# Fitting a minibinder to an SMI1/KNR4 family protein

The binder covers a surface of strands, loops and part of a helix, where a threonine and a leucine offer nonpolar contact among several acidic side chains. That surface belongs to the target, an SMI1/KNR4 family protein from Burkholderiales.

Target sequence: MRARPILEHCAVPSEREVHTLEEAAGCSLPSDMRAWLAIVGFCNVDDDLSFRPEWFRRIDQGQLKGALLFAQDTLGNFYGHVPADGSIVFFSRAEPAFAVLASSFRDFLECLESRQFKVMEWVESLTLAPYDWQAD

Starting minibinder, 86 residues: SSREELLAMSEEAFRDFYARLNANLKREYRRFIREGGSRRRRREVRALLREIFALYDHGLRNPGERREAVREIIRKGEEFLRVARA

Predicted starting complex, target first:
Amino acid sequence: MRARPILEHCAVPSEREVHTLEEAAGCSLPSDMRAWLAIVGFCNVDDDLSFRPEWFRRIDQGQLKGALLFAQDTLGNFYGHVPADGSIVFFSRAEPAFAVLASSFRDFLECLESRQFKVMEWVESLTLAPYDWQAD
Amino acid sequence: SSREELLAMSEEAFRDFYARLNANLKREYRRFIREGGSRRRRREVRALLREIFALYDHGLRNPGERREAVREIIRKGEEFLRVARA
Repeated sequence: MRARPILEHCAVPSEREVHTLEEAAGCSLPSDMRAWLAIVGFCNVDDDLSFRPEWFRRIDQGQLKGALLFAQDTLGNFYGHVPADGSIVFFSRAEPAFAVLASSFRDFLECLESRQFKVMEWVESLTLAPYDWQAD
Repeated sequence: SSREELLAMSEEAFRDFYARLNANLKREYRRFIREGGSRRRRREVRALLREIFALYDHGLRNPGERREAVREIIRKGEEFLRVARA
């Protein structure tokens, strides 16, 4: 049996699609994220992490208000970019809880690659902080 | 205002229900992945989990539909367990 490709259903967005997405989100994409989308596109990573246009919206309440969500995993957790410092966060709306994953989108991708794209194993290893809905 | 509005499940109760269920789903999904389920079973399990999340999001936005969302979430959670443990 052949090994499953790590990246599936890749769709590179057009310039118009990126503009539409930025207008809907109310912010510009980080340059490293825009570069990655131009090469790889929206895709599923290891069948557990989904990069899709519909995730691109900003957190509207609490401690991470304003962060740009860009991906979701199988358990409904979100992954976001914090504009103030460029960091990448894990956000579990259901617990609720969060953790910092990386210092930039580029660093996030490098960490993910070094972990063989096993995002669920990476997240399982994190120490999560409780999410404060009232901090904004 | 209607009797149904007065009987609507509170947001706090709905979030508490889902947090407890989500803990169980996470534990069972981790076990399923460690056991190396087939590509077909993994796809089916993941589809069920995505449907459960969508129902939760819907209930957060629609107070009058929370009880129905709970029933649907429980039903899909049971189906998830059946497929994950098969």

The binder meets the target with helices 2 and 3. Each round applies one or more swaps to the running best, initially the starting design. All structures here are computed, and every outcome is inferred from them without any measurement.

## Round 1: Asn22 to Arg

Problem: Binder Asn22, on helix 2, rests against target Ala94. How does a long, positive side chain fare here?

Solution: Asn22 to Arg is predicted to weaken binding. The variant cannot be placed reliably on the target, so contacts offer no explanation. The starting design stays.

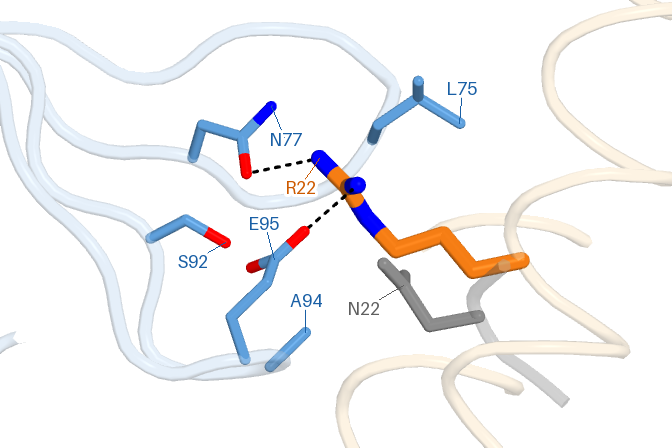
Binder Asn22 (gray) to Arg (orange), with target Leu75, Asn77, Ser92, Ala94 and Glu95 in blue. Each close-up shows one of several predicted models, with close polar atoms joined by dashes; the text counts only contacts that most of the models share.

## Round 2: Ala19 to Glu, Arg42 to Glu, Asp57 to Glu

Problem: What do three glutamates across helices 2 and 3 do?

Solution: They bring a large predicted loss and are discarded. Beforehand, binder Ala19 grazes target Ala94, Arg42 has no steady partner, and Asp57 forms a salt bridge with target Arg93. Afterward, the binder's placement is uncertain. Added negative charge may suit this acidic surface poorly.

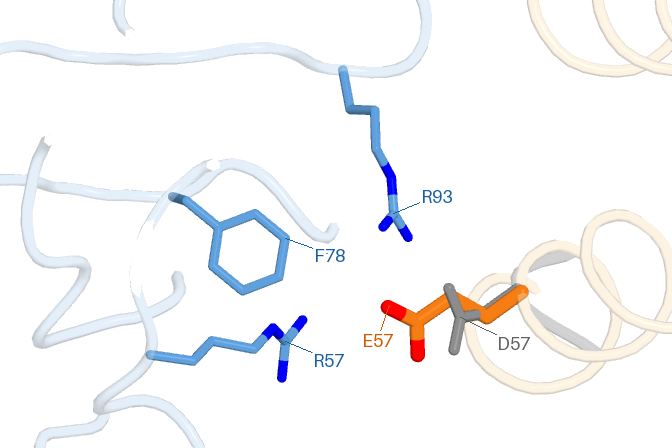
Asp57 to Glu, overlaid on the earlier pose, with target Arg57, Phe78 and Arg93.

## Round 3: Leu49 to Lys

Problem: Can lysine replace binder Leu49 on helix 3?

Solution: With lysine, predicted affinity is far lower, so leucine stays. Leu49 lies against target Thr74, whereas the variant finds no dependable pose. The cost of partly burying a charge is a plausible cause.

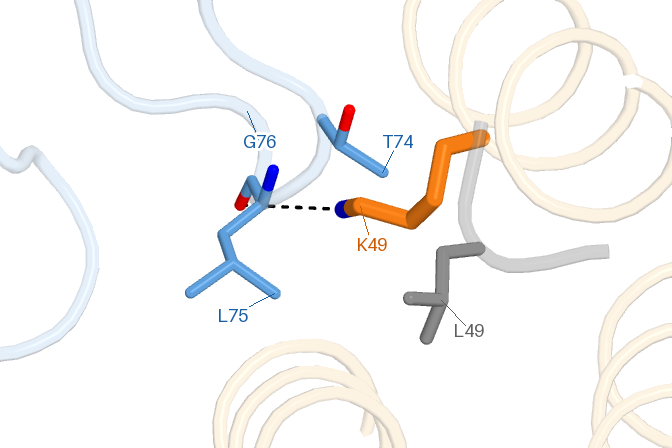
Leu49 to Lys, with target Thr74, Leu75 and Gly76.

## Round 4: Ile33 to Lys

Problem: Can lysine replace binder Ile33 on helix 2?

Solution: The modelled interface improves greatly with Lys33, making this the running best. Isoleucine has no steady contact, but lysine forms salt bridges with target Asp48 and Glu121. Binder Tyr29 also settles against target Asp48, and binder Arg50 hydrogen-bonds to that residue's backbone and to target Thr74. A polar side chain seems to suit these acidic surroundings.

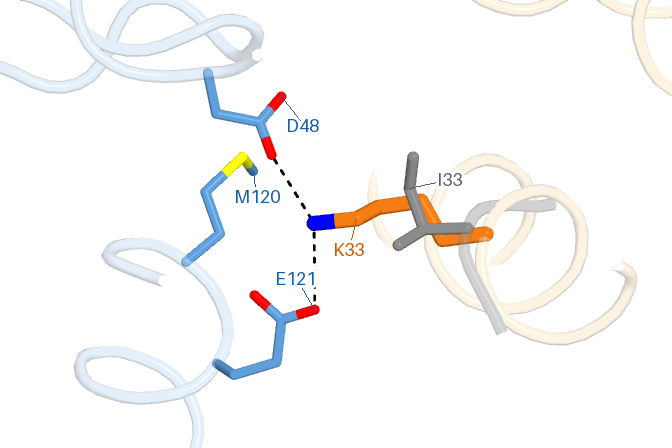
Ile33 to Lys, with target Asp48, Met120 and Glu121.

## Round 5: Asn22 to His

Problem: What happens with a compact polar ring at binder position 22?

Solution: Asn22 to His gives a predicted gain and is carried forward. Histidine keeps the contact with target Ala94 and adds a hydrogen bond to the backbone of target Leu75. It may supply the needed reach without arginine's length.

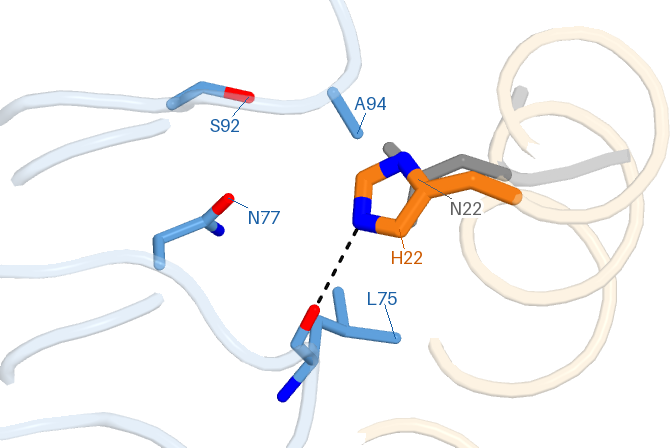
Asn22 to His, with target Leu75, Asn77, Ser92 and Ala94.

## Round 6: Glu11 to Arg

Problem: Does reversing the charge of binder Glu11, early in helix 2, matter?

Solution: With arginine, predicted affinity is about the same, and the swap is not kept. Glutamate has no steady partner, and arginine only brushes target Gln61. Binder Arg15 gains a hydrogen bond to that glutamine while binder Leu49 leaves target Thr74, so changes elsewhere may cancel.

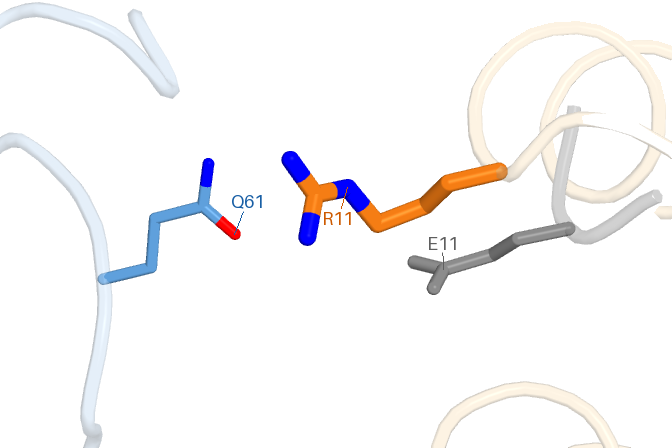
Glu11 to Arg, with target Gln61.

## Round 7: Ala19 to Leu, Arg39 to Gly, Tyr56 to Phe

Problem: How do two more hydrophobic side chains and a glycine in helix 3 fare?

Solution: The modelled interface deteriorates, and the swaps are dropped. Binder Leu19 and Phe56 make fuller contacts than their predecessors, with target Glu95 and Arg93 respectively. However, Gly39 gives up a salt bridge to target Glu8 and may loosen its helix, while binder Lys33 loses target Glu121. No single swap can be blamed.

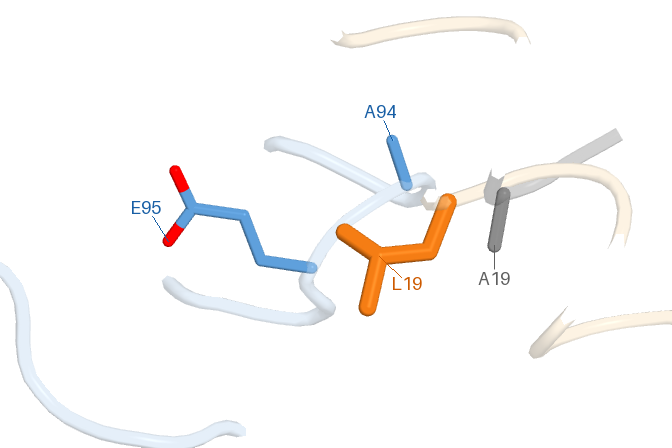
Ala19 to Leu, with target Ala94 and Glu95.

## Round 8: Glu11 to Arg, Arg46 to Lys, Phe53 to Tyr

Problem: What if binder Arg11 returns alongside two conservative swaps on helix 3?

Solution: The combination is predicted to strengthen binding and becomes the running best. Binder Tyr53 keeps the ring contacts with target Gly76 and Phe78 and adds a hydrogen bond to target Arg93. Lys46 retains the salt bridge to target Asp47 and bonds to its backbone, but lacks arginine's bridge to target Asp48. Since Arg11 alone makes little difference, the helix 3 swaps probably contribute, though neither is isolated.

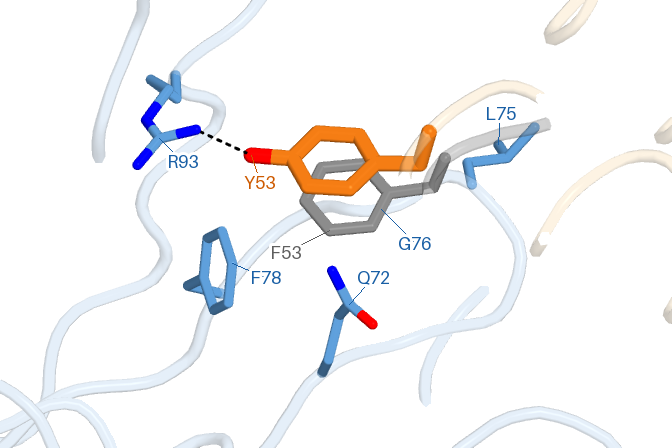
Phe53 to Tyr, with target Gln72, Leu75, Gly76, Phe78 and Arg93.

## Round 9: Arg11 to Leu, Arg30 to Phe, Lys33 to Asn

Problem: What follows when helix 2 trades three positive side chains for neutral ones?

Solution: This variant is expected to be a stronger binder, and all three swaps carry forward. Binder Phe30 exchanges a salt bridge with target Glu124 for packing across target Leu75, Val123 and Glu124. Leu11 makes no steady contact, and Asn33 only skims target Met120. Target Asp48 loses binder Lys33 but pairs with binder Lys46. The new nonpolar contact may drive the gain, with Lys46 compensating for Lys33.

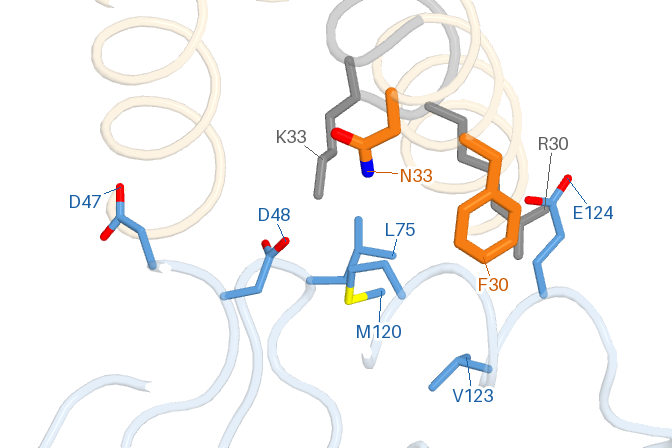
Arg30 to Phe and Lys33 to Asn, with target Asp48, Leu75, Met120, Val123 and Glu124.

## Round 10: Tyr29 to Phe, Leu49 to Phe, Arg50 to Phe

Problem: How does the interface respond to three more phenylalanines?

Solution: Together they cause a large predicted loss. Binder Phe29 preserves tyrosine's packing on target Thr74, Leu75 and Met120, but has no hydroxyl to bond with target Asp48. Phe49 keeps target Leu75 but loses Thr74, and Phe50 forfeits arginine's bonds to target Asp47. Lost polar contacts or added bulk could be responsible.

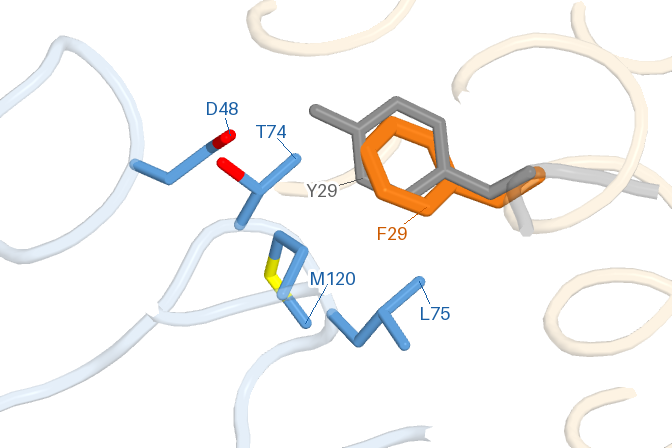
Tyr29 to Phe, with target Asp48, Thr74, Leu75 and Met120.

## Round 11: Leu25 to Met, Tyr29 to Gln, Lys46 to Tyr

Problem: What if helix 2 takes methionine and glutamine while helix 3 takes tyrosine?

Solution: Predicted affinity is lower with these swaps. Binder Met25, like leucine, hardly reaches target Leu75. Gln29 hydrogen-bonds to target Thr74 but loses target Asp48 and Met120. Tyr46 lies against target Asp47 and Asp48 without lysine's salt bridges, probably leaving those acids less well matched.

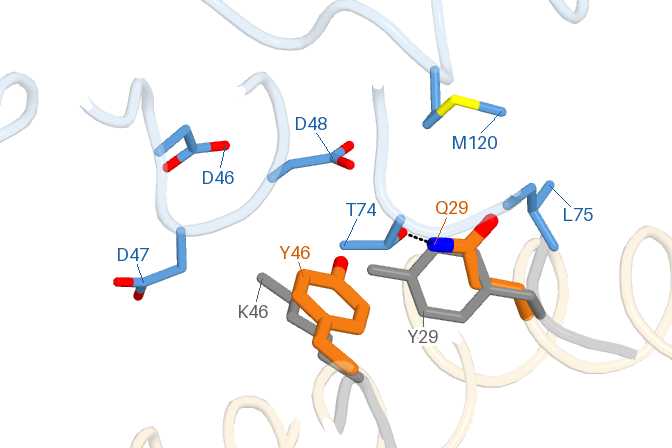
Lys46 to Tyr and Tyr29 to Gln, with target Asp47, Asp48, Thr74, Leu75 and Met120.

## Round 12: Leu25 to Phe, Lys26 to Glu, Tyr29 to Asn

Problem: How do a ring, an acid and a short amide fare midway along helix 2?

Solution: With this set, the modelled interface deteriorates sharply. The binder adopts a different pose, with its Phe25 against target Leu75. Neither Glu26 nor Asn29 holds a steady contact, so lysine's salt bridge to target Glu95 and all of tyrosine's interactions vanish. Repulsion between binder Glu26 and target Glu95 may contribute.

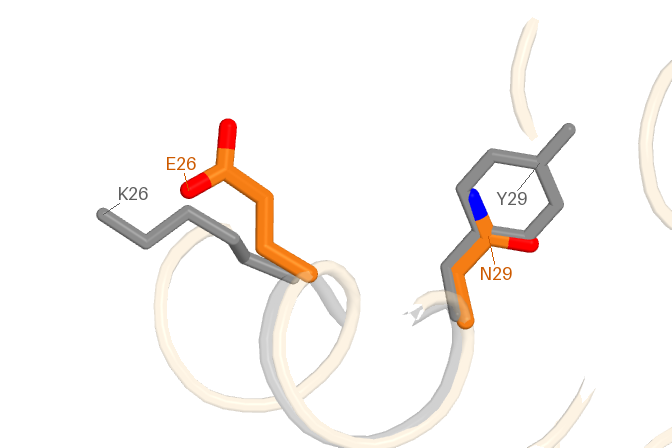
Tyr29 to Asn and Lys26 to Glu, with the old binder overlaid on the new pose and no target residue near enough to draw.

## Round 13: Arg15 to Asp, Tyr29 to Gln, Arg50 to Leu

Problem: What comes of pairing binder Gln29 with the replacement of two arginines?

Solution: The result is expected to be a much weaker binder. In the running best, Arg15 leans on target Trp133, Tyr29 bonds to target Asp48, and Arg50 pairs with target Asp47. The variant has no trustworthy pose, leaving the cause unresolved.

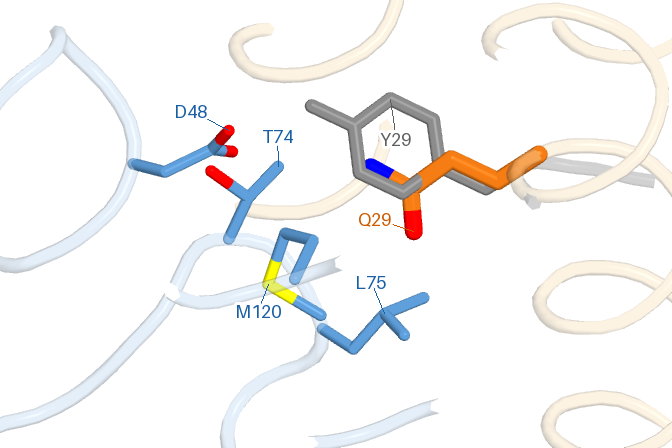
Tyr29 to Gln, overlaid on the earlier pose, with target Asp48, Thr74, Leu75 and Met120.

## Round 14: His22 to Arg

Problem: How does arginine compare with histidine at binder position 22?

Solution: His22 to Arg is predicted to weaken binding greatly. Histidine rests on target Ala94 and Glu95. Arginine adds a salt bridge to Glu95 and hydrogen bonds to target Asn77, Ser92 and the Leu75 backbone. Yet binder Arg15, Tyr53 and Tyr56 lose their packing on target Trp133, Phe78 and Ala94 respectively. Accommodating the longer side chain may disturb the wider fit, which would also explain round 1.

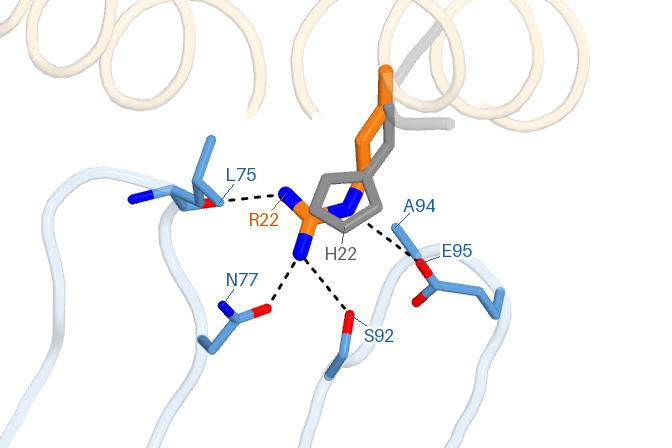
His22 to Arg, with target Leu75, Asn77, Ser92, Ala94 and Glu95.

## Round 15: Ala19 to Met, Arg34 to Tyr, Lys46 to Ile

Problem: What does more hydrophobic surface on both helices do?

Solution: These swaps yield a predicted loss. Binder Met19 sits more fully on target Ala94 and Glu95, but Tyr34 loses the salt bridge to target Glu124, and Ile46 loses those to target Asp47 and Asp48. The pose shifts, and binder Leu49 parts from target Thr74 and Leu75. The added packing apparently cannot repay these losses.

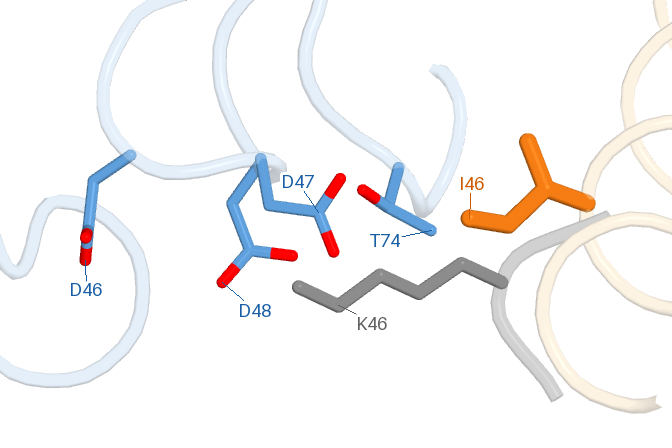
Lys46 to Ile, with target Asp46, Asp47, Asp48 and Thr74.

## Round 16: Arg50 to Glu

Problem: Does reversing the charge of binder Arg50 on helix 3 matter?

Solution: Glutamate leaves predicted affinity essentially unchanged, and the running best stands. Arginine's salt bridge and backbone hydrogen bond with target Asp47 disappear, and glutamate finds no steady partner. Binder Arg42 takes up a bond to that backbone, which may compensate.

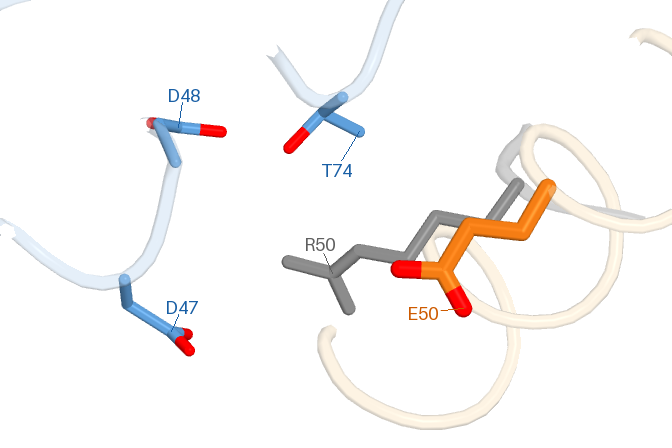
Arg50 to Glu, with target Asp47, Asp48 and Thr74.

## Round 17: Tyr29 to Glu, Phe30 to His, Arg50 to Tyr

Problem: What if two neighbors on helix 2 become more polar while helix 3 gains a ring?

Solution: Predicted affinity is far lower for this trio. The swaps replace the binder rings that cover target Leu75, Met120 and Val123, and may put an acid beside target Asp48. These are only possible causes, since the variant's position is uncertain.

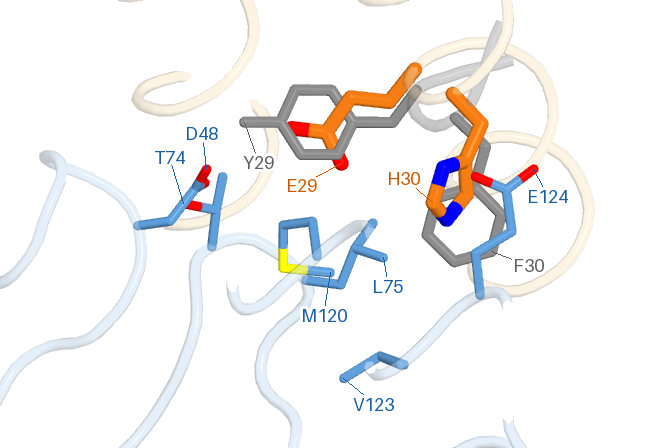
Tyr29 to Glu and Phe30 to His, overlaid on the earlier pose, with target Asp48, Leu75, Met120 and Val123.

## Round 18: Tyr18 to Glu

Problem: Can an acid replace binder Tyr18 on helix 2?

Solution: With Glu18, the modelled interface holds roughly steady, and the swap is not adopted. Packing on target Ala94 fades to a light touch, while binder Arg15 and His22 gain hydrogen bonds to target Gln61 and Ser92 respectively. This ring appears dispensable.

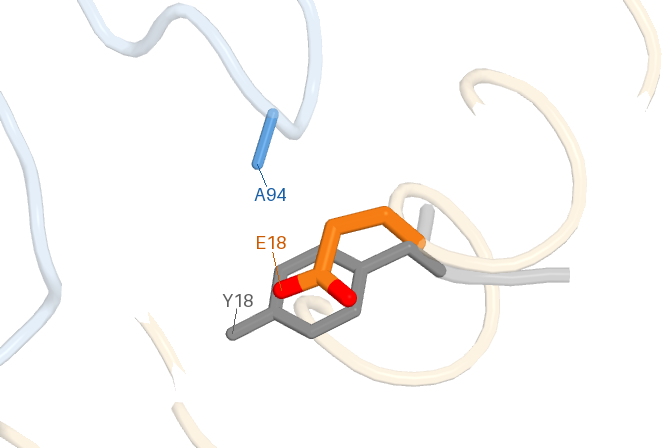
Tyr18 to Glu, with target Ala94.

## The resulting design

The overall best comes from round 9, with predicted affinity far higher than at the start and a confidently modelled interface. Its net swaps are Glu11 to Leu, Asn22 to His, Arg30 to Phe, Ile33 to Asn, Arg46 to Lys and Phe53 to Tyr.

Final sequence: SSREELLAMSLEAFRDFYARLHANLKREYFRFNREGGSRRRRREVKALLREIYALYDHGLRNPGERREAVREIIRKGEEFLRVARA

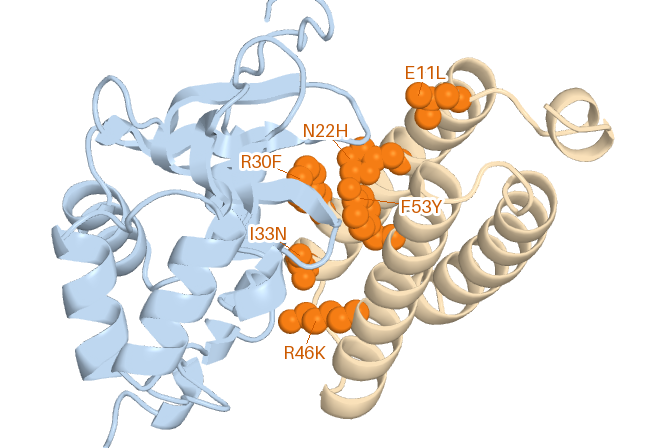
The final complex, with the target pale blue, the binder pale orange and side chains that differ from the start as orange spheres.

## What this target wants

The predictions favor nonpolar cover around target Thr74 and Leu75, supplied by binder Tyr29, Phe30 and Leu49, with binder Tyr53 extending it over target Gly76 and Phe78. Tyr29 also hydrogen-bonds to target Asp48. Every variant replacing it brings a predicted loss, although none changes it alone.

Around this center, the favored designs match charges: binder Lys46 with target Asp47 and Asp48, Lys26 with target Glu95, Arg34 with target Glu124, and Asp57 with target Arg93. Evidence for these pairs comes from combined swaps. Single swaps favor histidine at binder position 22 and lysine over isoleucine at 33, where asparagine also serves in the final design. Positions 11, 18 and 50 appear more tolerant.

The predictions argue against arginine at binder position 22, lysine at 49, and combinations that remove Tyr29 or the positive charge at 26 or 46. They favor new contacts that leave the wider fit largely intact.